# Tuning a nanobody against a Clostridioides DUF4116 protein

The target, a DUF4116 domain-containing protein from Clostridioides (possibly one domain of it): MAVMRDGVALKHVKEQTSRICIEAVRQTGSALRYVKNQTKEICLIAVKENPYSIVYMKNQTPELCLIAVKQNGLALKFIIEQTDEICREALKQNKYAIRYVKDKDKYEKIFDIRYLKKQKDVNEVIAIKENGKWLFTIGCQRNITKDEFIRRIYNKGGGFDLKKGINVHRKIYLDFLNRFN

The starting nanobody: QVQLQESGGGLVQAGGSLRLSCAASGSTDDAVLYGWYRQAPGKEREFVAGINVAGLTSYADSVKGRFTISRDNAKNTVYLQMNSLKPEDTAVYYCAVFILDPSGRGLSGFALKEYWGQGTQVTVSS

The site is largely helical. The target's Tyr52, Val55, Tyr56, Phe78 and Ile80 offer a greasy surface, bordered by charged residues such as Arg33, Lys58 and Lys77. All three of the binder's CDR loops reach it, with help from the framework.

Every structure here is computed, and every verdict on binding is derived from those models rather than measured. Each design mutates the parent sequence, meaning the best one so far. Residues are numbered sequentially along each chain, not by an antibody scheme.

## 1. p.Phe110Leu

Swapping in p.Phe110Leu is predicted to leave the nanobody an equally good binder. In CDR3, Phe110 rests against the target's Tyr52, whereas leucine gives up that contact and makes a backbone hydrogen bond to the target's Lys77. The aromatic ring appears dispensable. The parent sequence stays.

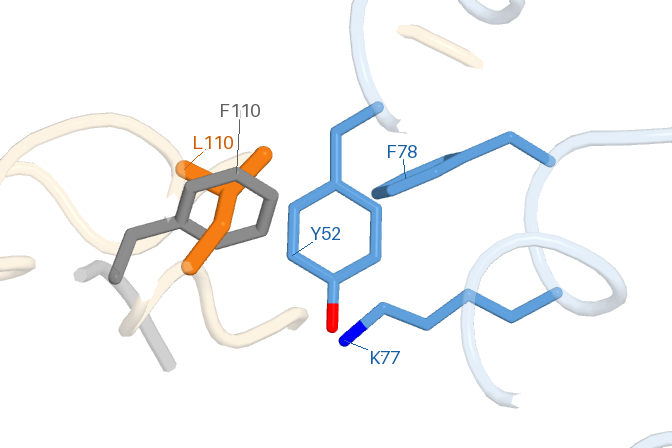
Binder mutation p.Phe110Leu, with the old side chain in gray, the new one in orange, and the target's Tyr52, Lys77 and Phe78 in blue. The close-ups each come from a single predicted structure, whose polar contacts are dashed; only those that persist from model to model count as bonds in the text.

## 2. p.Leu56Tyr

The p.Leu56Tyr variant is one to drop, with far worse predicted binding. Leu56, in CDR2, lies against the target's Gln60 and Ile80. With tyrosine, the complex cannot be modelled reliably, so there are no new contacts to read. A rigid, polar-tipped ring may fit poorly where leucine sits.

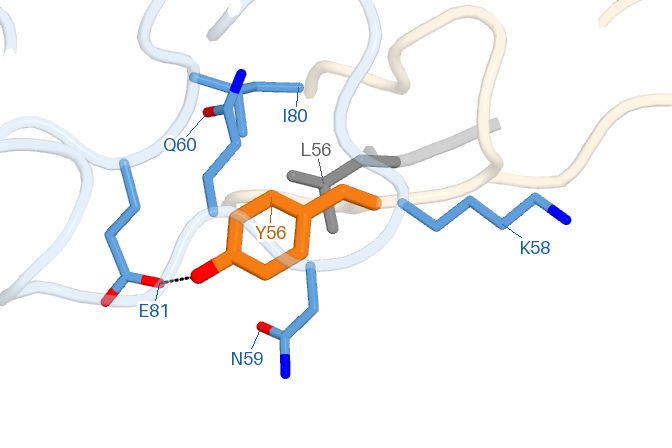
Binder mutation p.Leu56Tyr near the target's Lys58, Gln60 and Ile80.

## 3. p.Phe110Glu

Set against the parent sequence, p.Phe110Glu outperforms it in the prediction. The binder loses its ring contact with the target's Tyr52, and glutamate finds no lasting partner, so direct contacts do not explain the gain. Since leucine changes little, this position may prefer a charged side chain facing solvent. The mutation is carried forward.

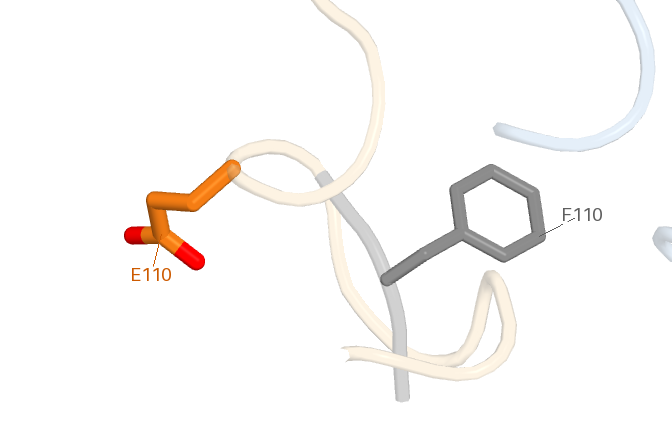
Binder mutation p.Phe110Glu, with the old binder overlaid on the new pose and no target residue near enough to draw.

## 4. p.Leu56Thr

For p.Leu56Thr, the computed consequence for complex formation is a large loss. Leucine's packing on the target's Gln60 and Ile80 again gives way to an uncertain pose, and the mutation is discarded. Threonine is smaller than leucine and tyrosine larger, which suggests that the position needs leucine's particular shape and nonpolar character.

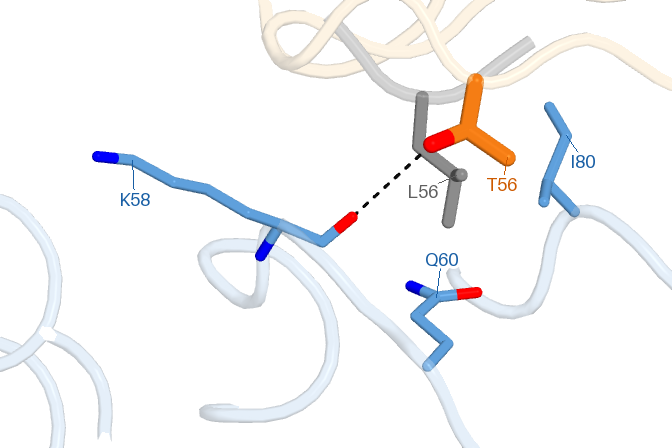
Binder mutation p.Leu56Thr beside the target's Lys58, Gln60 and Ile80.

## 5. p.Ser58Met

Introducing p.Ser58Met is expected to make the nanobody a weaker binder. In CDR2, Ser58 touches the target's Ile80 and hydrogen-bonds to its backbone and to Glu81. Methionine packs against the target's Ile80 and Lys102 but makes neither bond.

Elsewhere, the binder's Glu44 gains a salt bridge to the target's Lys117, while its Val32, Phe47 and Leu112 each lose a contact. The longer side chain probably disturbs the surrounding fit, and serine stays.

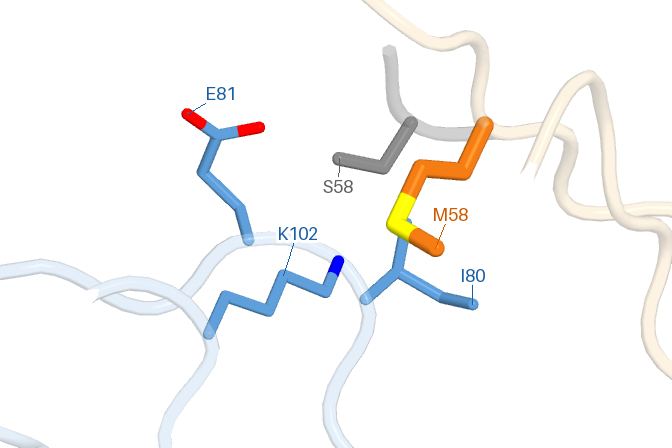
Binder mutation p.Ser58Met with the target's Ile80, Glu81 and Lys102.

## 6. p.Leu112Phe

The p.Leu112Phe variant brings no predicted gain or loss. Like leucine, phenylalanine at this CDR3 position contacts the target's Lys77 and Phe78, and it also reaches the target's Tyr100. The pose shifts, and the binder's Leu100 and Ala111 meet the target's Tyr52. Extra contacts alone do not ensure a better design, and the parent sequence is kept.

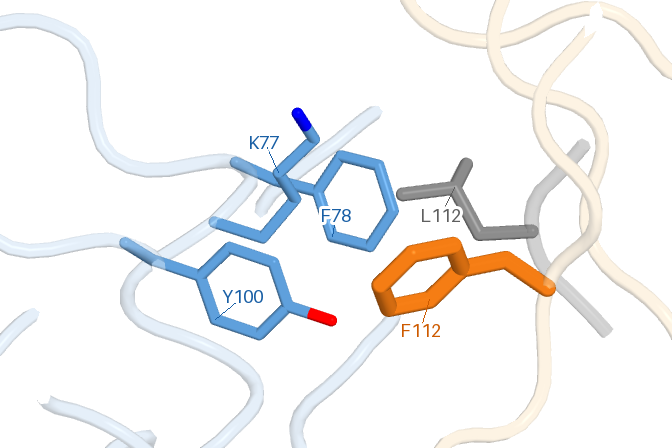
Binder mutation p.Leu112Phe among the target's Lys77, Phe78 and Tyr100.

## 7. p.Leu107Asn

Compared with the parent sequence, p.Leu107Asn roughly matches it in the model. Leu107, in CDR3, only grazes the target's Asn50 and Tyr52. Asparagine sits against the target's Pro51 and forms backbone hydrogen bonds with its Tyr52 and Asn72. Such bonds may depend more on the loop's path than on the side chain. The mutation is not adopted.

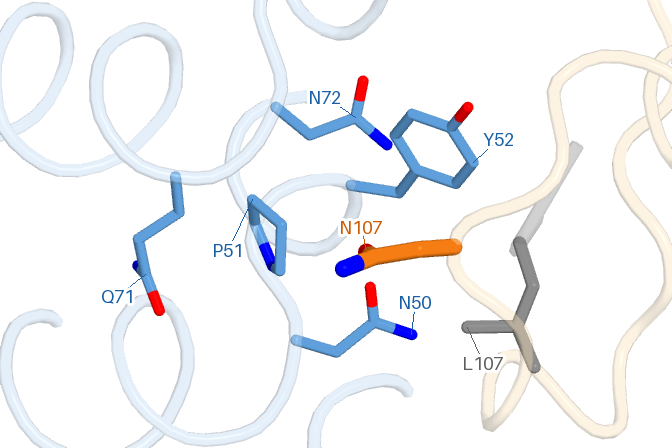
Binder mutation p.Leu107Asn near the target's Asn50, Pro51, Tyr52 and Asn72.

## 8. p.Asn52Leu and p.Leu56Phe

Together, p.Asn52Leu and p.Leu56Phe have a large computed effect on complex formation: a loss. In the parent sequence, CDR2's Asn52 hydrogen-bonds to the backbone of the target's Val55 and Met57, and both it and Leu56 touch the target's Ile80. The double mutant has no trustworthy pose and is dropped. The earlier replacements of Leu56 make phenylalanine a suspect, but this design cannot separate the two mutations.

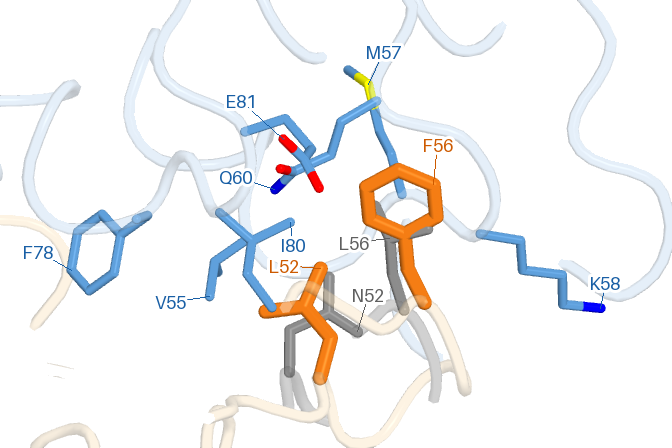
Binder mutations p.Asn52Leu and p.Leu56Phe with the target's Val55, Met57, Gln60 and Ile80.

## 9. p.Leu33Ile

Swapping in p.Leu33Ile should, by prediction, leave binding about as it is. Leu33, in CDR1, leans on the target's Phe78. Isoleucine keeps that contact and adds the target's Ile80, while the binder's Leu100 also reaches Phe78. Either isomer seems to cover this greasy patch adequately, so leucine remains.

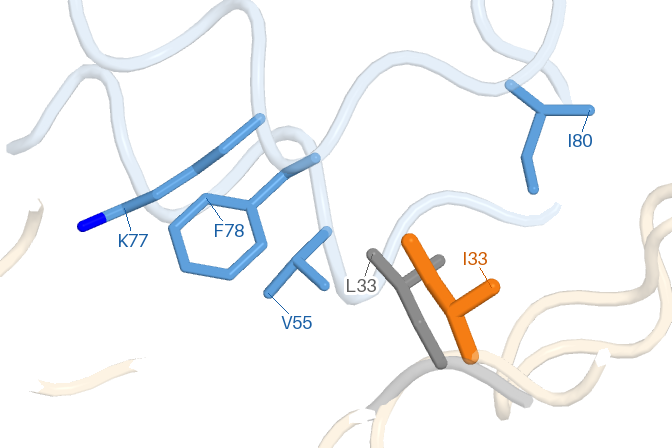
Binder mutation p.Leu33Ile facing the target's Phe78 and Ile80.

## 10. p.Phe98Asp

The p.Phe98Asp variant is a keeper, predicted to bind far better. Phe98, near the base of CDR3, has no persistent contact with the target. Aspartate sits against the target's Lys77 and forms a salt bridge with it. Replacing an unengaged ring with a complementary charge is the likeliest source of the gain.

The binder's Leu100 also meets the target's Tyr52, and its Pro102 makes a backbone hydrogen bond to the target's Ser30. In exchange, the binder's Phe47 leaves the target's Lys102, and its Ser58 loses the bond to the target's Ile80. This becomes the parent sequence.

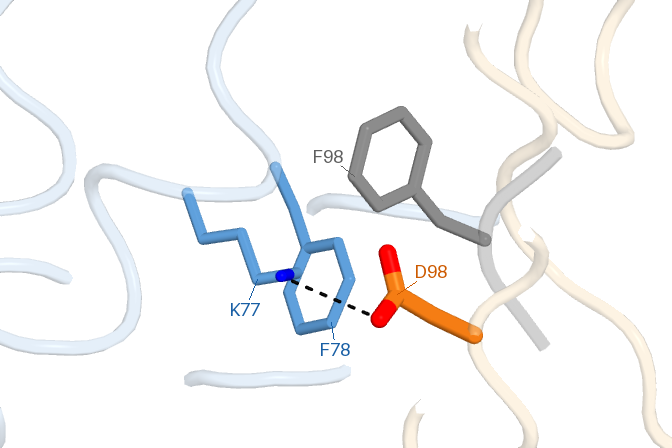
Binder mutation p.Phe98Asp beside the target's Lys77 and Phe78.

## 11. p.Leu112Ile

In the computed comparison, p.Leu112Ile outperforms the parent sequence and replaces it. Isoleucine retains leucine's contacts with the target's Lys77 and Phe78 and adds its Tyr52. Nearby, the binder's Arg105 forms a salt bridge with the target's Glu49, and its Gly106 makes a backbone hydrogen bond to the target's Tyr52.

Branching close to the backbone may help seat CDR3. Phenylalanine brought no benefit here, albeit in an earlier parent sequence, so shape seems to matter more than bulk.

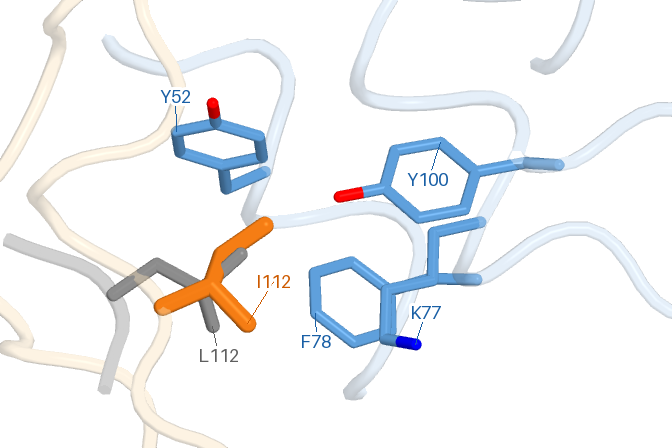
Binder mutation p.Leu112Ile with the target's Tyr52, Lys77 and Phe78.

## 12. p.Asn52Leu and p.Ile99Thr

For p.Asn52Leu with p.Ile99Thr, the predicted consequence for complex formation is a gain, and both are carried forward. By now the binder's Asn52 only brushes the target's Val55, Gln60 and Ile80. Leucine packs against the target's Phe78 and Ile80, a natural chemical match. In CDR3, neither Ile99 nor Thr99 holds a contact with the target.

The binder's Leu100 moves from the target's Phe78 to Val55, while its Asp30 loses a salt bridge to the target's Arg33. Neither mutation is tested alone, so the credit belongs to the pair. Leu52 is evidently tolerated here, which adds to the suspicion of p.Leu56Phe in design 8.

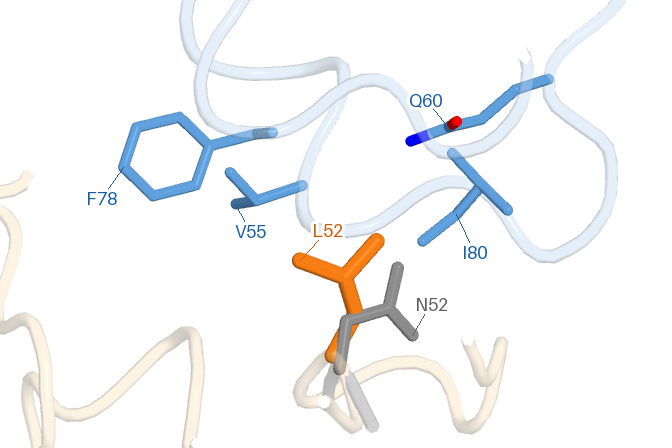
Binder mutation p.Asn52Leu near the target's Val55, Gln60, Phe78 and Ile80.

## 13. p.Val32Phe

Introducing p.Val32Phe is predicted to make the nanobody a much weaker binder. Val32, in CDR1, nestles among the target's Val55, Tyr56 and Phe78. Phenylalanine loses the Tyr56 contact, and the pose shifts. The binder's Leu33 and Leu52 come off the target's Phe78, and its Asp98 loses the salt bridge to the target's Lys77. The ring is probably too large for this spot and displaces its neighbours. Valine stays.

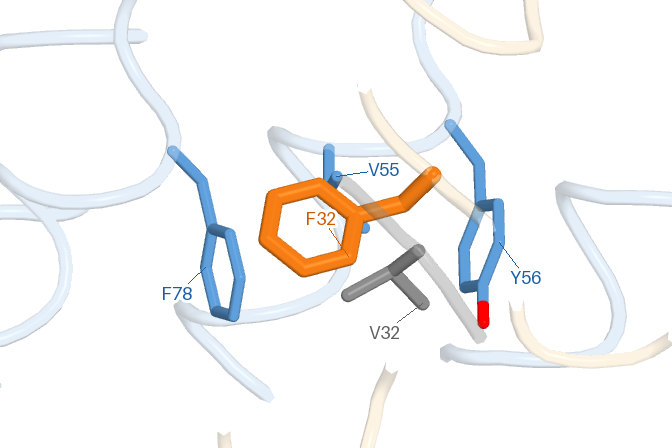
Binder mutation p.Val32Phe among the target's Val55, Tyr56 and Phe78.

## 14. p.Leu107Trp

The p.Leu107Trp variant shows no real gain or loss in predicted binding. The binder's Leu107 now lies on the target's Asn72 and makes a backbone hydrogen bond to its Asn94. Tryptophan merely skims Asn72, and the binder's Gly106 loses its bond to the target's Tyr52. With asparagine also neutral, this position appears permissive. The parent sequence stands.

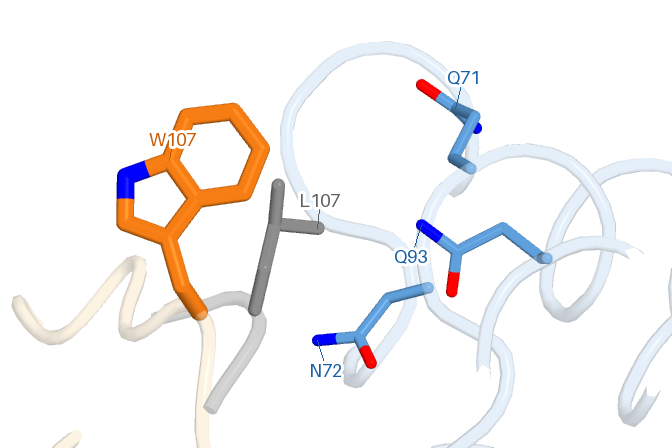
Binder mutation p.Leu107Trp near the target's Gln71, Asn72 and Gln93.

## 15. p.Pro102Gly

Set against the parent sequence, p.Pro102Gly about matches it in the prediction. Pro102, in CDR3, has only glancing contact with the target's Ser30, Arg33 and Asn50, and glycine has none that lasts. The binder's Gly106 and Leu107 lose contacts, while its Asp98 and Leu100 pick up the target's Phe78. A more flexible loop may simply trade one set for another. Proline is retained.

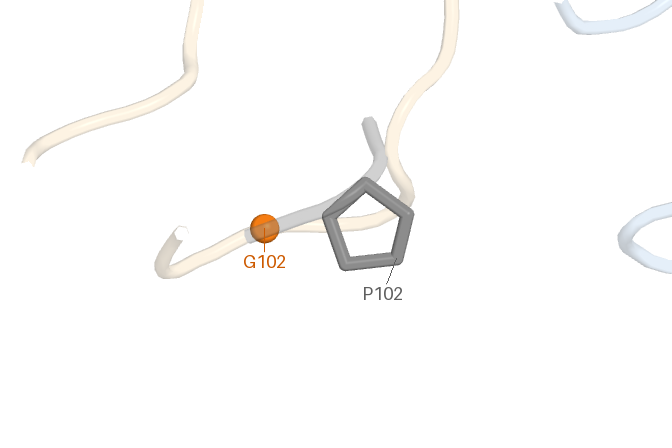
Binder mutation p.Pro102Gly, with the old binder overlaid on the new pose and no target residue near enough to draw.

## The resulting nanobody

The best sequence is that of design 12: QVQLQESGGGLVQAGGSLRLSCAASGSTDDAVLYGWYRQAPGKEREFVAGILVAGLTSYADSVKGRFTISRDNAKNTVYLQMNSLKPEDTAVYYCAVDTLDPSGRGLSGEAIKEYWGQGTQVTVSS

It carries p.Asn52Leu, p.Phe98Asp, p.Ile99Thr, p.Phe110Glu and p.Leu112Ile. Its interface is modelled with confidence, and its predicted binding is far better than that of the starting nanobody.

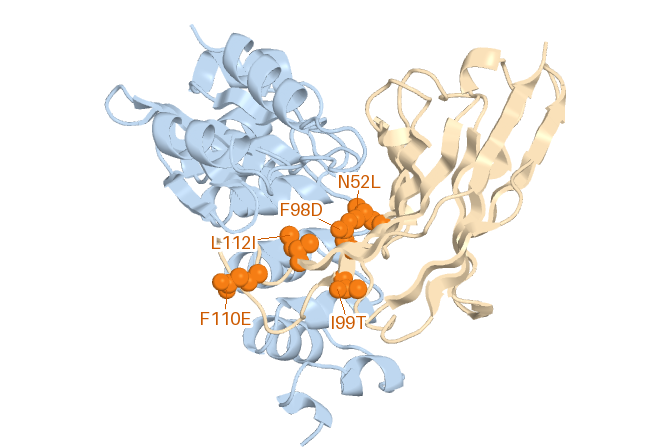
The whole final complex, with the target in pale blue, the binder in pale orange, and side chains that differ from the start as orange spheres.

## What this target wants

The predictions favor small to medium aliphatic side chains over the target's Tyr52, Val55, Tyr56, Phe78 and Ile80. The binder supplies these through Val32, Leu33, Leu52, Leu56, Leu100 and Ile112, with a small serine at position 58 alongside.

They also favor an acid at binder position 98, facing the target's Lys77, which the binder's Glu114 engages too. Further salt bridges join the binder's Arg105 and Glu44 to the target's Glu49 and Lys117, respectively, though neither is tested by mutation. Glutamate is preferred at binder position 110 despite lacking a steady contact, while positions 102 and 107 tolerate the replacements tried.

The models argue against replacing the binder's Leu56, putting a bulky ring at position 32, or exchanging Ser58 for a long nonpolar side chain. No added aromatic ring improves predicted binding, whereas close aliphatic fit and a well-placed charge do.